Researcher: The target is a right-handed beta helix domain-containing protein from Algibacter lectus: MGGVHIKGTKNLLVKDCLFDENGTAGQEGFAHNMYLRRVYGAEVRDSRFLNSTSANGINISYSEDIKIYNCEMSGNYFRGVRAANTDGYLVYDCIVQNNGNVGDFS

The starting antibody Fv is: VH: QVQLQQSGPGLVKPSQTLSLTCAISGDSSSDYETEENWIRQSPSRGLEWLGRIEIYGGQSNDYALSVKSRITINPDTSKNQFSLQLNSVTPEDTAVYYCARLVQYDNDISEIWGQGTLVTVSS VL: DIQMTQSPSSLSASVGDRVTITCRASQTVYHLLAWYQQKPGKAPKLLIYAISKLQSGVPSRFSGSGSGTDFTLTISSLQPEDFATYYCQQQFLTSTFGQGTKVEIK

Predicted structure:
Amino acid sequence: MGGVHIKGTKNLLVKDCLFDENGTAGQEGFAHNMYLRRVYGAEVRDSRFLNSTSANGINISYSEDIKIYNCEMSGNYFRGVRAANTDGYLVYDCIVQNNGNVGDFS
Amino acid sequence: QVQLQQSGPGLVKPSQTLSLTCAISGDSSSDYETEENWIRQSPSRGLEWLGRIEIYGGQSNDYALSVKSRITINPDTSKNQFSLQLNSVTPEDTAVYYCARLVQYDNDISEIWGQGTLVTVSS
Amino acid sequence: DIQMTQSPSSLSASVGDRVTITCRASQTVYHLLAWYQQKPGKAPKLLIYAISKLQSGVPSRFSGSGSGTDFTLTISSLQPEDFATYYCQQQFLTSTFGQGTKVEIK
């Protein structure tokens, strides 16, 4: 099954998590390790997002004020991190490598 | 050229269910997130968003509080359509009903509206 | 339920005028604010989304600004085809339209 989908949350904290090998055949493009949709204020840290089989490590849309740091996004099918219609996201102090698509960020 | 074509009856009796269908034609396929919305408009109430389906890998429905207990919006991917059902209608539900589809690309969007359907609720 | 209040409800202007329409939300809608134009007998047409992002094909005389709860649509030099009704829309969790602003020829 896919990863975690979070919608409609404020002041989210994700820390000390491992997301590894999420997704199945037939879910191409949508089975992210984590998806933040309509999230307003988030801190994602000290976590690893590895080997999504059909999508991104972290996908973000319609959100604001997202900070991702001290994380690893590696081996994902598409990007390490992708964001659309999102304001004020920052990714720093991360390892982002060996993801399938060009550009490990949106 | 993507187009939305609406269909459904223009006259509905009070207490019955209003049902409309929006058909998507043209080059409509997308691997991107989409929203399928229903909006209505009347002279007394202006533009009123009723609800949507968000399609983003999962699917979620959001409905306006004023109609949440009576409304259902459903996709029909096999027919490339989506529908509106509004139960227990009253004359206050008389309006022009629009469907709209938005595709969220990485750096821009595409938003297309249907032609509008006047639905009159009257005995 | 977020209320969107537009001001003014109508205005008269001449071709070439600068027109400003405001929209106030009853609580923050973050950056999720759009502007629409509607002419009689037609569906609304999206002009601006995410406060200030101009939709493709919309003339550059249209601009949007604001933040949080207070938003402005500006038409820098009004043209004959711009006489219409304008609506703001918040797209936060649910959605709400403003009551509209009719721009009429003086």

What is the site like?

Modeller: It spans strands and loops, mixing basic Lys7, Arg37, Arg38, Arg79 and Arg82 with aromatic Phe30, Tyr35, Tyr40 and Tyr62. Binder residues carry HC (heavy chain) or LC (light chain), numbered sequentially along each; unprefixed residues are the target's. All structures and outcomes here are computed, not measured.

Researcher: LC Ala50, in CDR-L2, grazes Asn85. Which binds more strongly, LC A50V or the parent sequence?

Modeller: The parent sequence is predicted to. Valine only brushes Tyr62 and Asn85, while HC Glu33 loses its links to Asn59 and Arg82, perhaps because the added bulk nudges the interface.

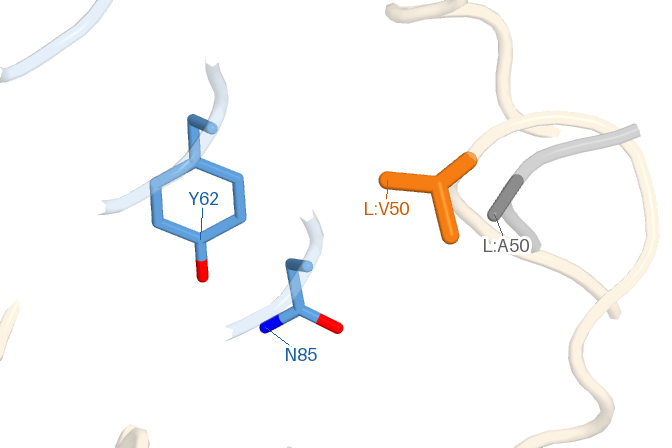
LC A50V near Tyr62 and Asn85, with the old side chain gray, the new orange and target residues blue. Throughout, dashed lines are the polar contacts of just the one model drawn; the description keeps to bonds found in a majority of the models.

Researcher: HC Ser30 in CDR-H1 and HC Ile55 in CDR-H2 make no lasting contact. Would S30T with I55L make the complex more or less stable?

Modeller: More stable, as modelled, so both enter the parent sequence. Threonine just reaches Phe30 and leucine makes no steady contact. HC Tyr56 now meets Phe30 and His32, suggesting an indirect benefit.

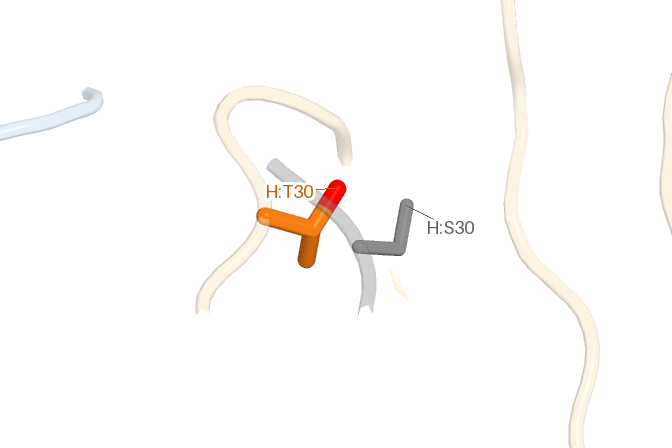
HC S30T, with no target residue near enough to draw.

Researcher: In CDR-H3, HC Gln104 contacts Tyr62, Arg82 and Ala84, and HC Asp106 salt-bridges Arg79 and Arg82. What is expected of Q104N with D106W?

Modeller: They are expected to diminish binding. Asparagine keeps only a backbone hydrogen bond to Arg82, and tryptophan trades the salt bridges for contact with the target's Ser106. Either loss could be responsible.

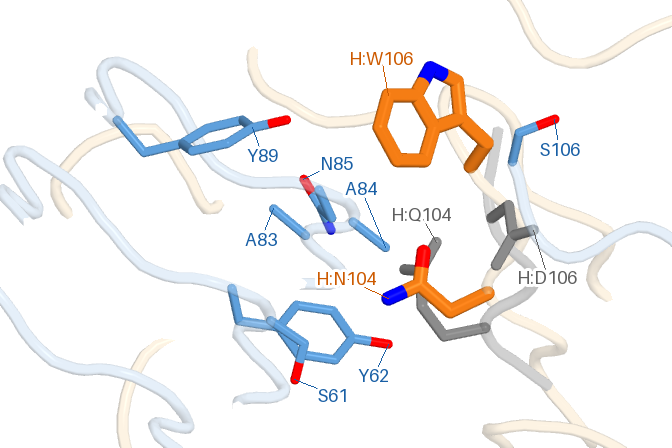
HC Q104N and D106W with the target's Tyr62, Ala84 and Ser106.

Researcher: In CDR-H2, HC Arg52 sits near like-charged Arg38, and HC Tyr56 lies against Phe30, His32 and Tyr35. Do R52W and Y56I improve the binder?

Modeller: It appears not; predicted binding worsens. Tryptophan meets Arg37, but isoleucine merely skims Phe30. Lost aromatic packing and lost salt bridges to Lys7 and Arg38 may outweigh any relief from repulsion.

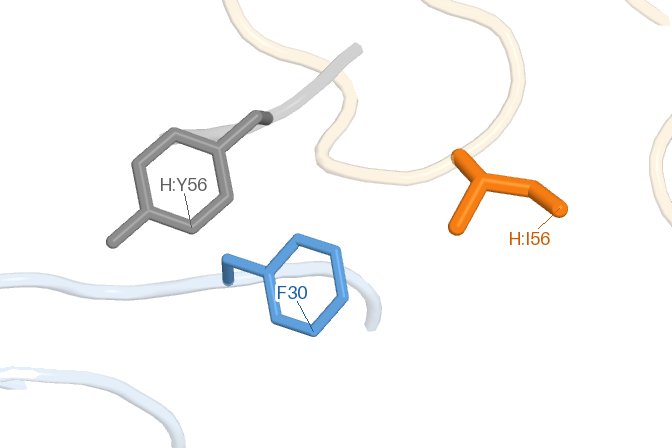
HC Y56I near Phe30, with the old binder laid onto the new pose.

Researcher: LC Phe92, in CDR-L3, rests against Tyr40, its backbone hydrogen-bonded to Arg38. Briefly, F92L and binding?

Modeller: The prediction improves, and the edit stays. Leucine preserves both contacts, and neighbouring LC Leu93 reaches Lys7. The smaller side chain may let the loop settle closer.

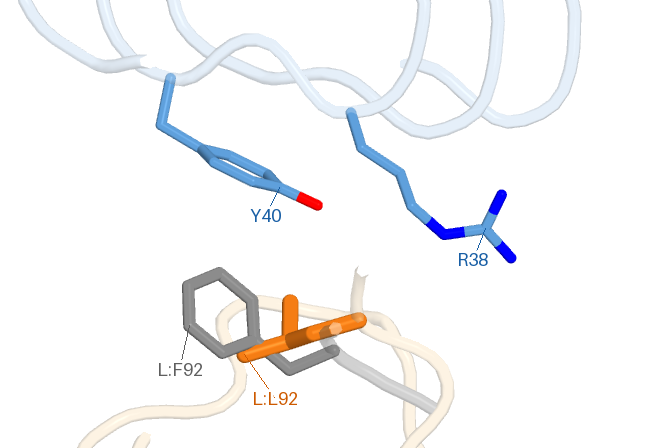
LC F92L beside Arg38 and Tyr40.

Researcher: LC Gln91 also bonds to Arg38 through its backbone. Where does the Q91T mutant stand?

Modeller: Behind the parent sequence in predicted binding. That bond survives, so local contacts don't explain the loss, though HC Gln104 exchanges its Tyr62 hydrogen bond for one to Asn85.

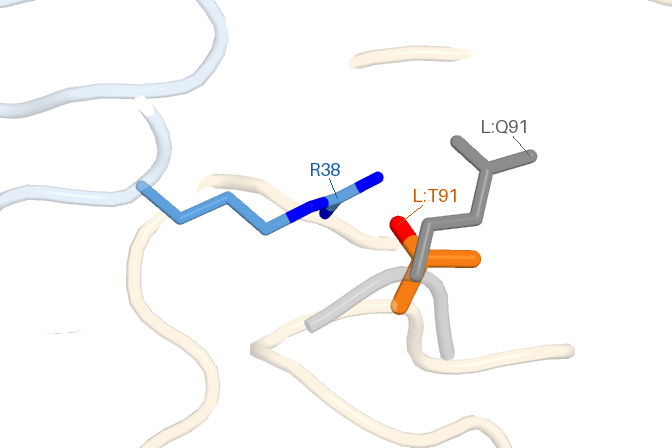
LC Q91T beside Arg38.

Researcher: HC Glu33, in CDR-H1, bonds to Ser61 and salt-bridges Arg82; HC Tyr56 covers Phe30, His32 and Tyr35. Rank E33D with Y56T against the parent sequence.

Modeller: The mutant is predicted to bind more strongly, and both edits carry forward. Aspartate keeps Arg82, hydrogen-bonds to His32 and Asn59, and leans on Tyr35; threonine retains His32 and Tyr35. Shorter side chains may fit this patch better, though neither edit can take sole credit.

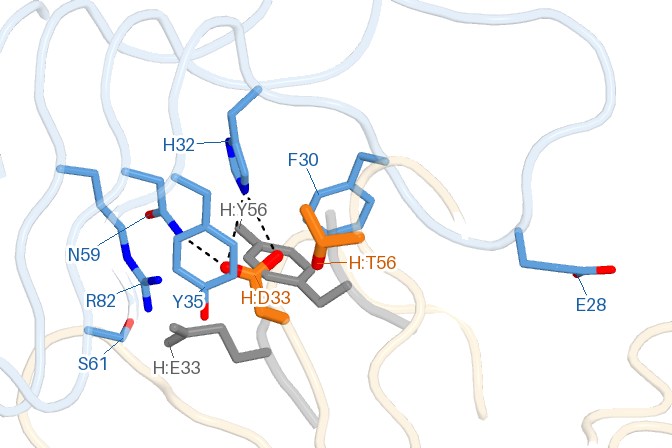
HC E33D and Y56T among His32, Tyr35, Asn59 and Arg82.

Researcher: HC Thr56 now touches His32 and Tyr35, while HC Asp106 pairs with Arg79 and Arg82. Is the complex more or less stable with T56N and D106F?

Modeller: Less stable, by prediction. Asparagine contacts Phe30, His32 and Tyr35, but phenylalanine only skirts the stretch from Arg82 to Asn85. Losing the acid's salt bridges is the likelier cause.

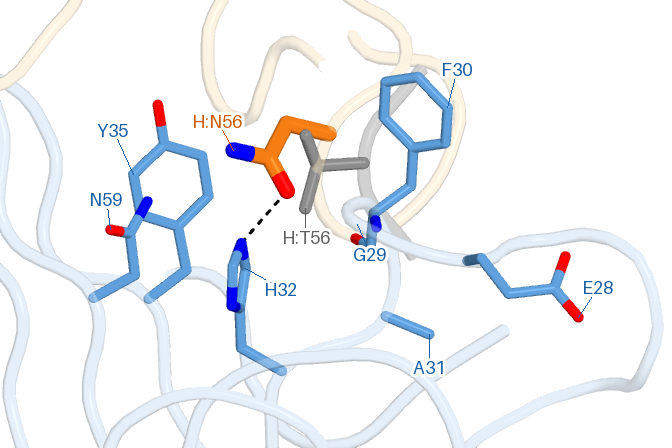
HC T56N near Phe30, His32 and Tyr35.

Researcher: HC Asp33 engages His32, Tyr35, Asn59 and Arg82; HC Glu35 salt-bridges Arg37 and Arg38 and touches Tyr62. What should D33W with E35W do?

Modeller: They are expected to diminish binding greatly. No reliable pose emerges, so the new contacts are unknown. Bulky neutral rings plausibly suit this basic surface poorly as replacements for acids.

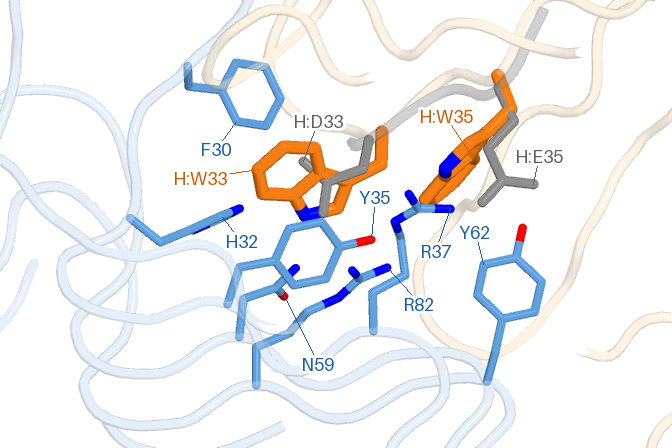
HC D33W and E35W laid onto the earlier design's pose, near Tyr35, Arg37, Tyr62 and Arg82.

Researcher: HC Leu102, in CDR-H3, scarcely reaches Tyr62. Is the binder improved by L102Q?

Modeller: It appears not; predicted binding is about the same, so leucine stays. Glutamine hydrogen-bonds to Tyr62, which may only repay the cost of taking its amide out of water.

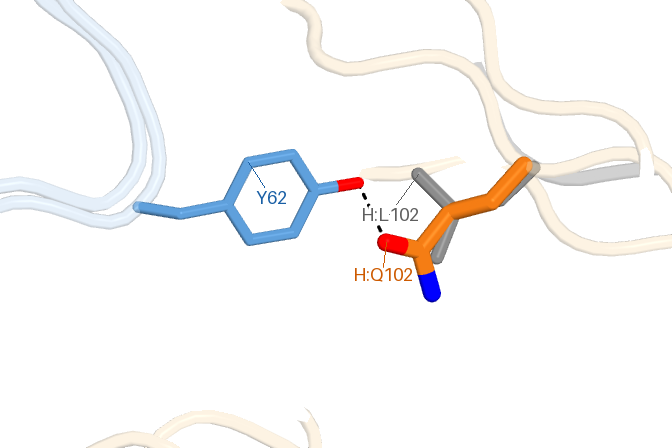
HC L102Q beside Tyr62.

Researcher: LC Leu32, in CDR-L1, sits against Tyr62. Briefly, L32K and binding?

Modeller: It is predicted to impair binding severely. Yet lysine adds contact with Tyr40 and bonds to the backbones of Ser63 and Asn85. Partly burying a positive charge on a basic site may cost more than those bonds return.

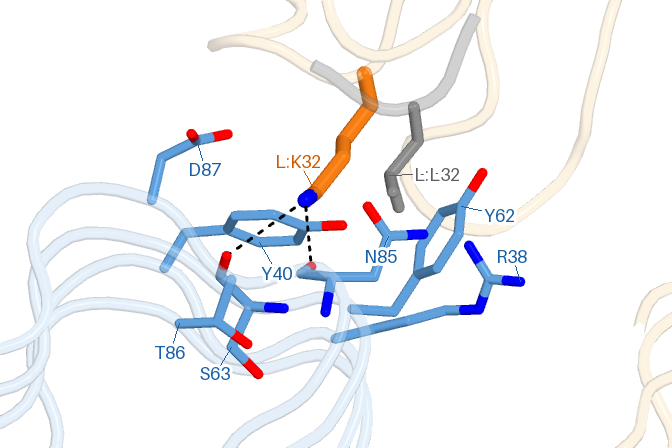
LC L32K among Tyr40, Tyr62, Ser63 and Asn85.

Researcher: LC Ala50 brushes Asn85, and LC Leu93 lies against Lys7 and Arg38. Where does A50V with L93F stand?

Modeller: Far behind the parent sequence, as modelled. The pose shifts: phenylalanine meets Gly8 and Lys10 instead, while valine grazes Tyr62 and Asn85. Extra bulk at either position could displace the binder.

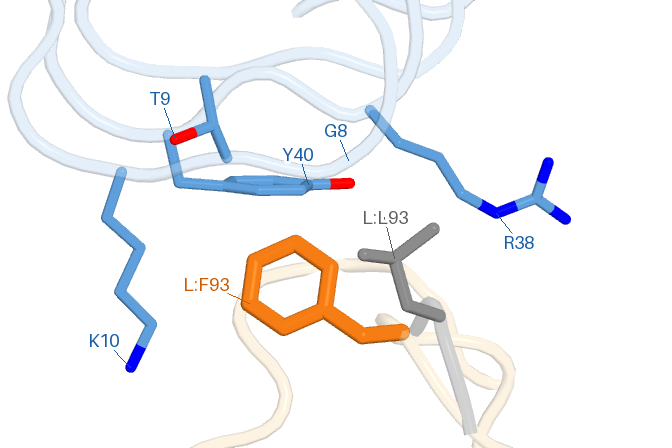
LC L93F near Gly8, Lys10 and Arg38, with the old binder laid onto the new pose.

Researcher: Take LC L93F alone, replacing that leucine beside Lys7 and Arg38. Which binds more strongly, mutant or parent sequence?

Modeller: The parent sequence, by a wide predicted margin, so this edit suffices for a large loss. The ring lands on Gly8 and Tyr40, suggesting it cannot fit where leucine sits.

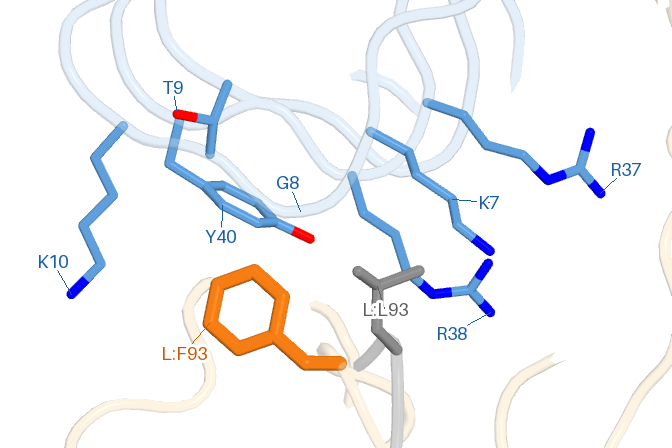
LC L93F among Lys7, Gly8, Arg38 and Tyr40.

Researcher: HC Arg52 is close to Arg37 and Arg38; HC Leu55 has no persistent contact. Would R52W with L55I make the complex more or less stable?

Modeller: Much less stable, in the prediction. Tryptophan rests on Arg37, but HC Asp62 loses its salt bridge there, and HC Thr56 leaves His32 and Tyr35. The large ring may disturb CDR-H2, though its effect is not isolated.

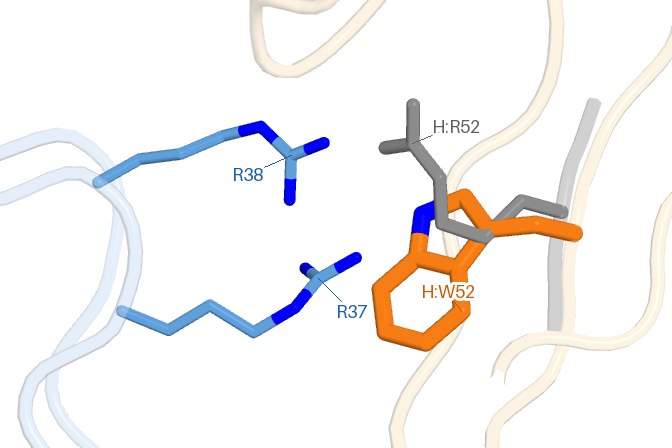
HC R52W beside Arg37 and Arg38.

Researcher: HC Asp33 holds His32, Tyr35, Asn59 and Arg82; LC Tyr30, in CDR-L1, lies against Tyr40 and Glu64. What is expected of HC D33S with LC Y30N?

Modeller: A large drop in computed binding. Serine hardly reaches Tyr35, Asn59 or Arg82, while asparagine keeps both neighbours and hydrogen-bonds to Glu64. The missing acid, the missing ring or both could matter.

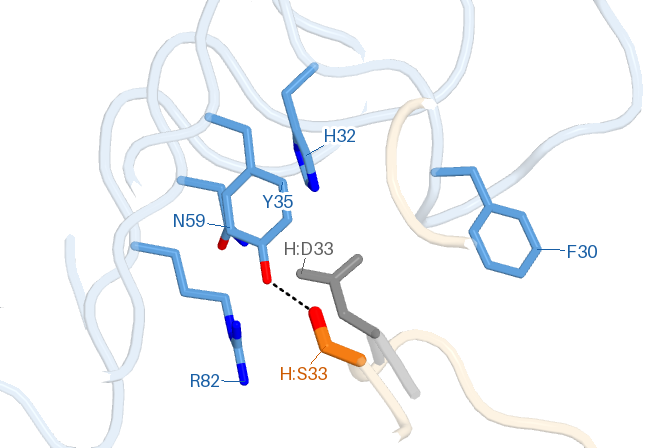
HC D33S near Tyr35, Asn59 and Arg82.

Researcher: HC Asp33 has those same partners, and HC Glu54, in CDR-H2, leans on Arg37. Do D33E and E54F improve the binder?

Modeller: Apparently not; modelled binding worsens. Glutamate keeps Arg82 and bonds to Tyr35, Asn59 and Ser61, but loses His32. Phenylalanine spreads over His5, Tyr35 and Arg37. The longer acid may fit less well, or the charge near Arg37 may be missed.

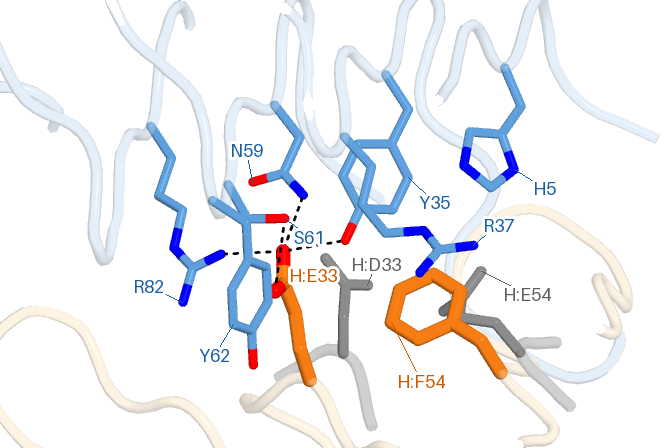
HC D33E and E54F with His5, Tyr35, Arg37 and Arg82.

Researcher: HC Asp31, in CDR-H1, touches Phe78; LC Leu93 touches Lys7 and Arg38. Briefly, HC D31F with LC L93S?

Modeller: They impair predicted binding. Phenylalanine still meets Phe78, but serine only skims Gly8 and Arg38. Losing leucine's packing is a plausible cause, though the edits come together.

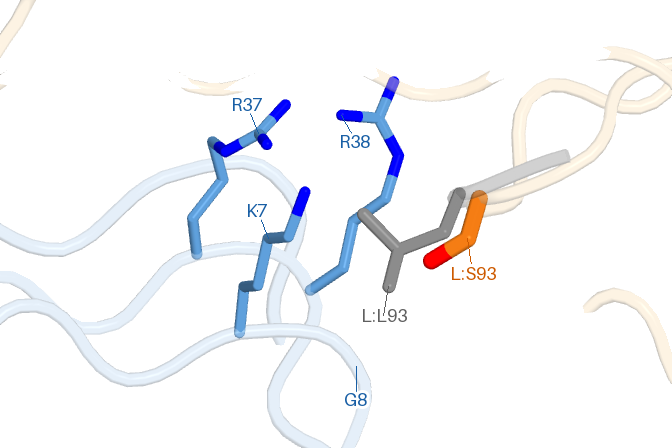
LC L93S near Lys7, Gly8 and Arg38.

Researcher: LC Tyr30 rests on Tyr40 and Glu64. Where does the Y30S mutant stand?

Modeller: Far behind the parent sequence in predicted binding. Serine hydrogen-bonds to Glu64 but loses the packing, and heavy-chain contacts with His32 also go. A small polar group apparently cannot replace the ring's broad surface.

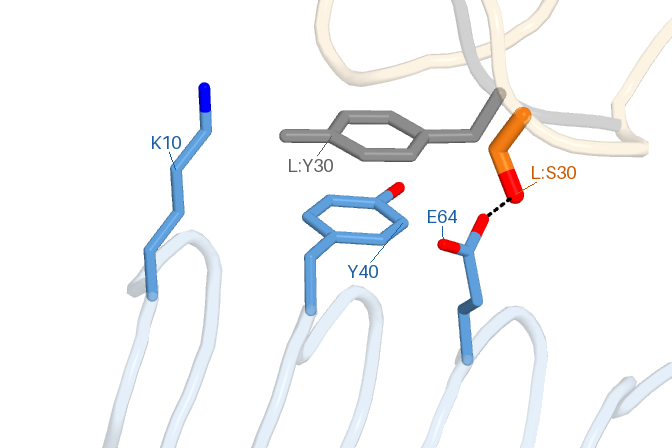
LC Y30S near Lys10, Tyr40 and Glu64.

Researcher: Which design is best overall?

Modeller: The one carrying HC S30T, E33D, I55L and Y56T with LC F92L. Its interface is confidently modelled, and it is predicted to bind far better than the start: VH: QVQLQQSGPGLVKPSQTLSLTCAISGDSSTDYDTEENWIRQSPSRGLEWLGRIELTGGQSNDYALSVKSRITINPDTSKNQFSLQLNSVTPEDTAVYYCARLVQYDNDISEIWGQGTLVTVSS VL: DIQMTQSPSSLSASVGDRVTITCRASQTVYHLLAWYQQKPGKAPKLLIYAISKLQSGVPSRFSGSGSGTDFTLTISSLQPEDFATYYCQQQLLTSTFGQGTKVEIK

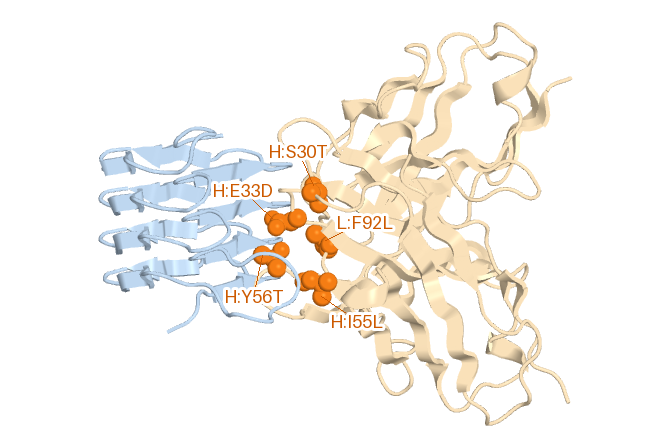
The whole final complex, target pale blue and binder pale orange, with side chains that differ from the start as orange spheres.

Researcher: What does this target want from a binder?

Modeller: The predictions favor acids facing its basic residues: HC Asp33 at Arg82, HC Glu35 at Arg37 and Arg38, HC Asp62 at Lys7 and Arg37, and HC Asp106 at Arg79 and Arg82. Compact HC Thr56 accompanies HC Asp33 at His32 and Tyr35. That picture rests on contacts and paired edits.

On the light chain, they favor fitted packing: aromatic LC Tyr30 against Tyr40, and leucines at LC 32, 92 and 93, with LC His31 supplying hydrogen bonds to Glu64 and Asn85. They disfavor trading interface acids for aromatics, lysine at LC 32, phenylalanine at LC 93, serine at LC 30, valine at LC 50 and threonine at LC 91. Both mutants with tryptophan at HC 52 also fall behind, so neither removing a like charge nor adding a hydrogen bond guarantees a predicted gain.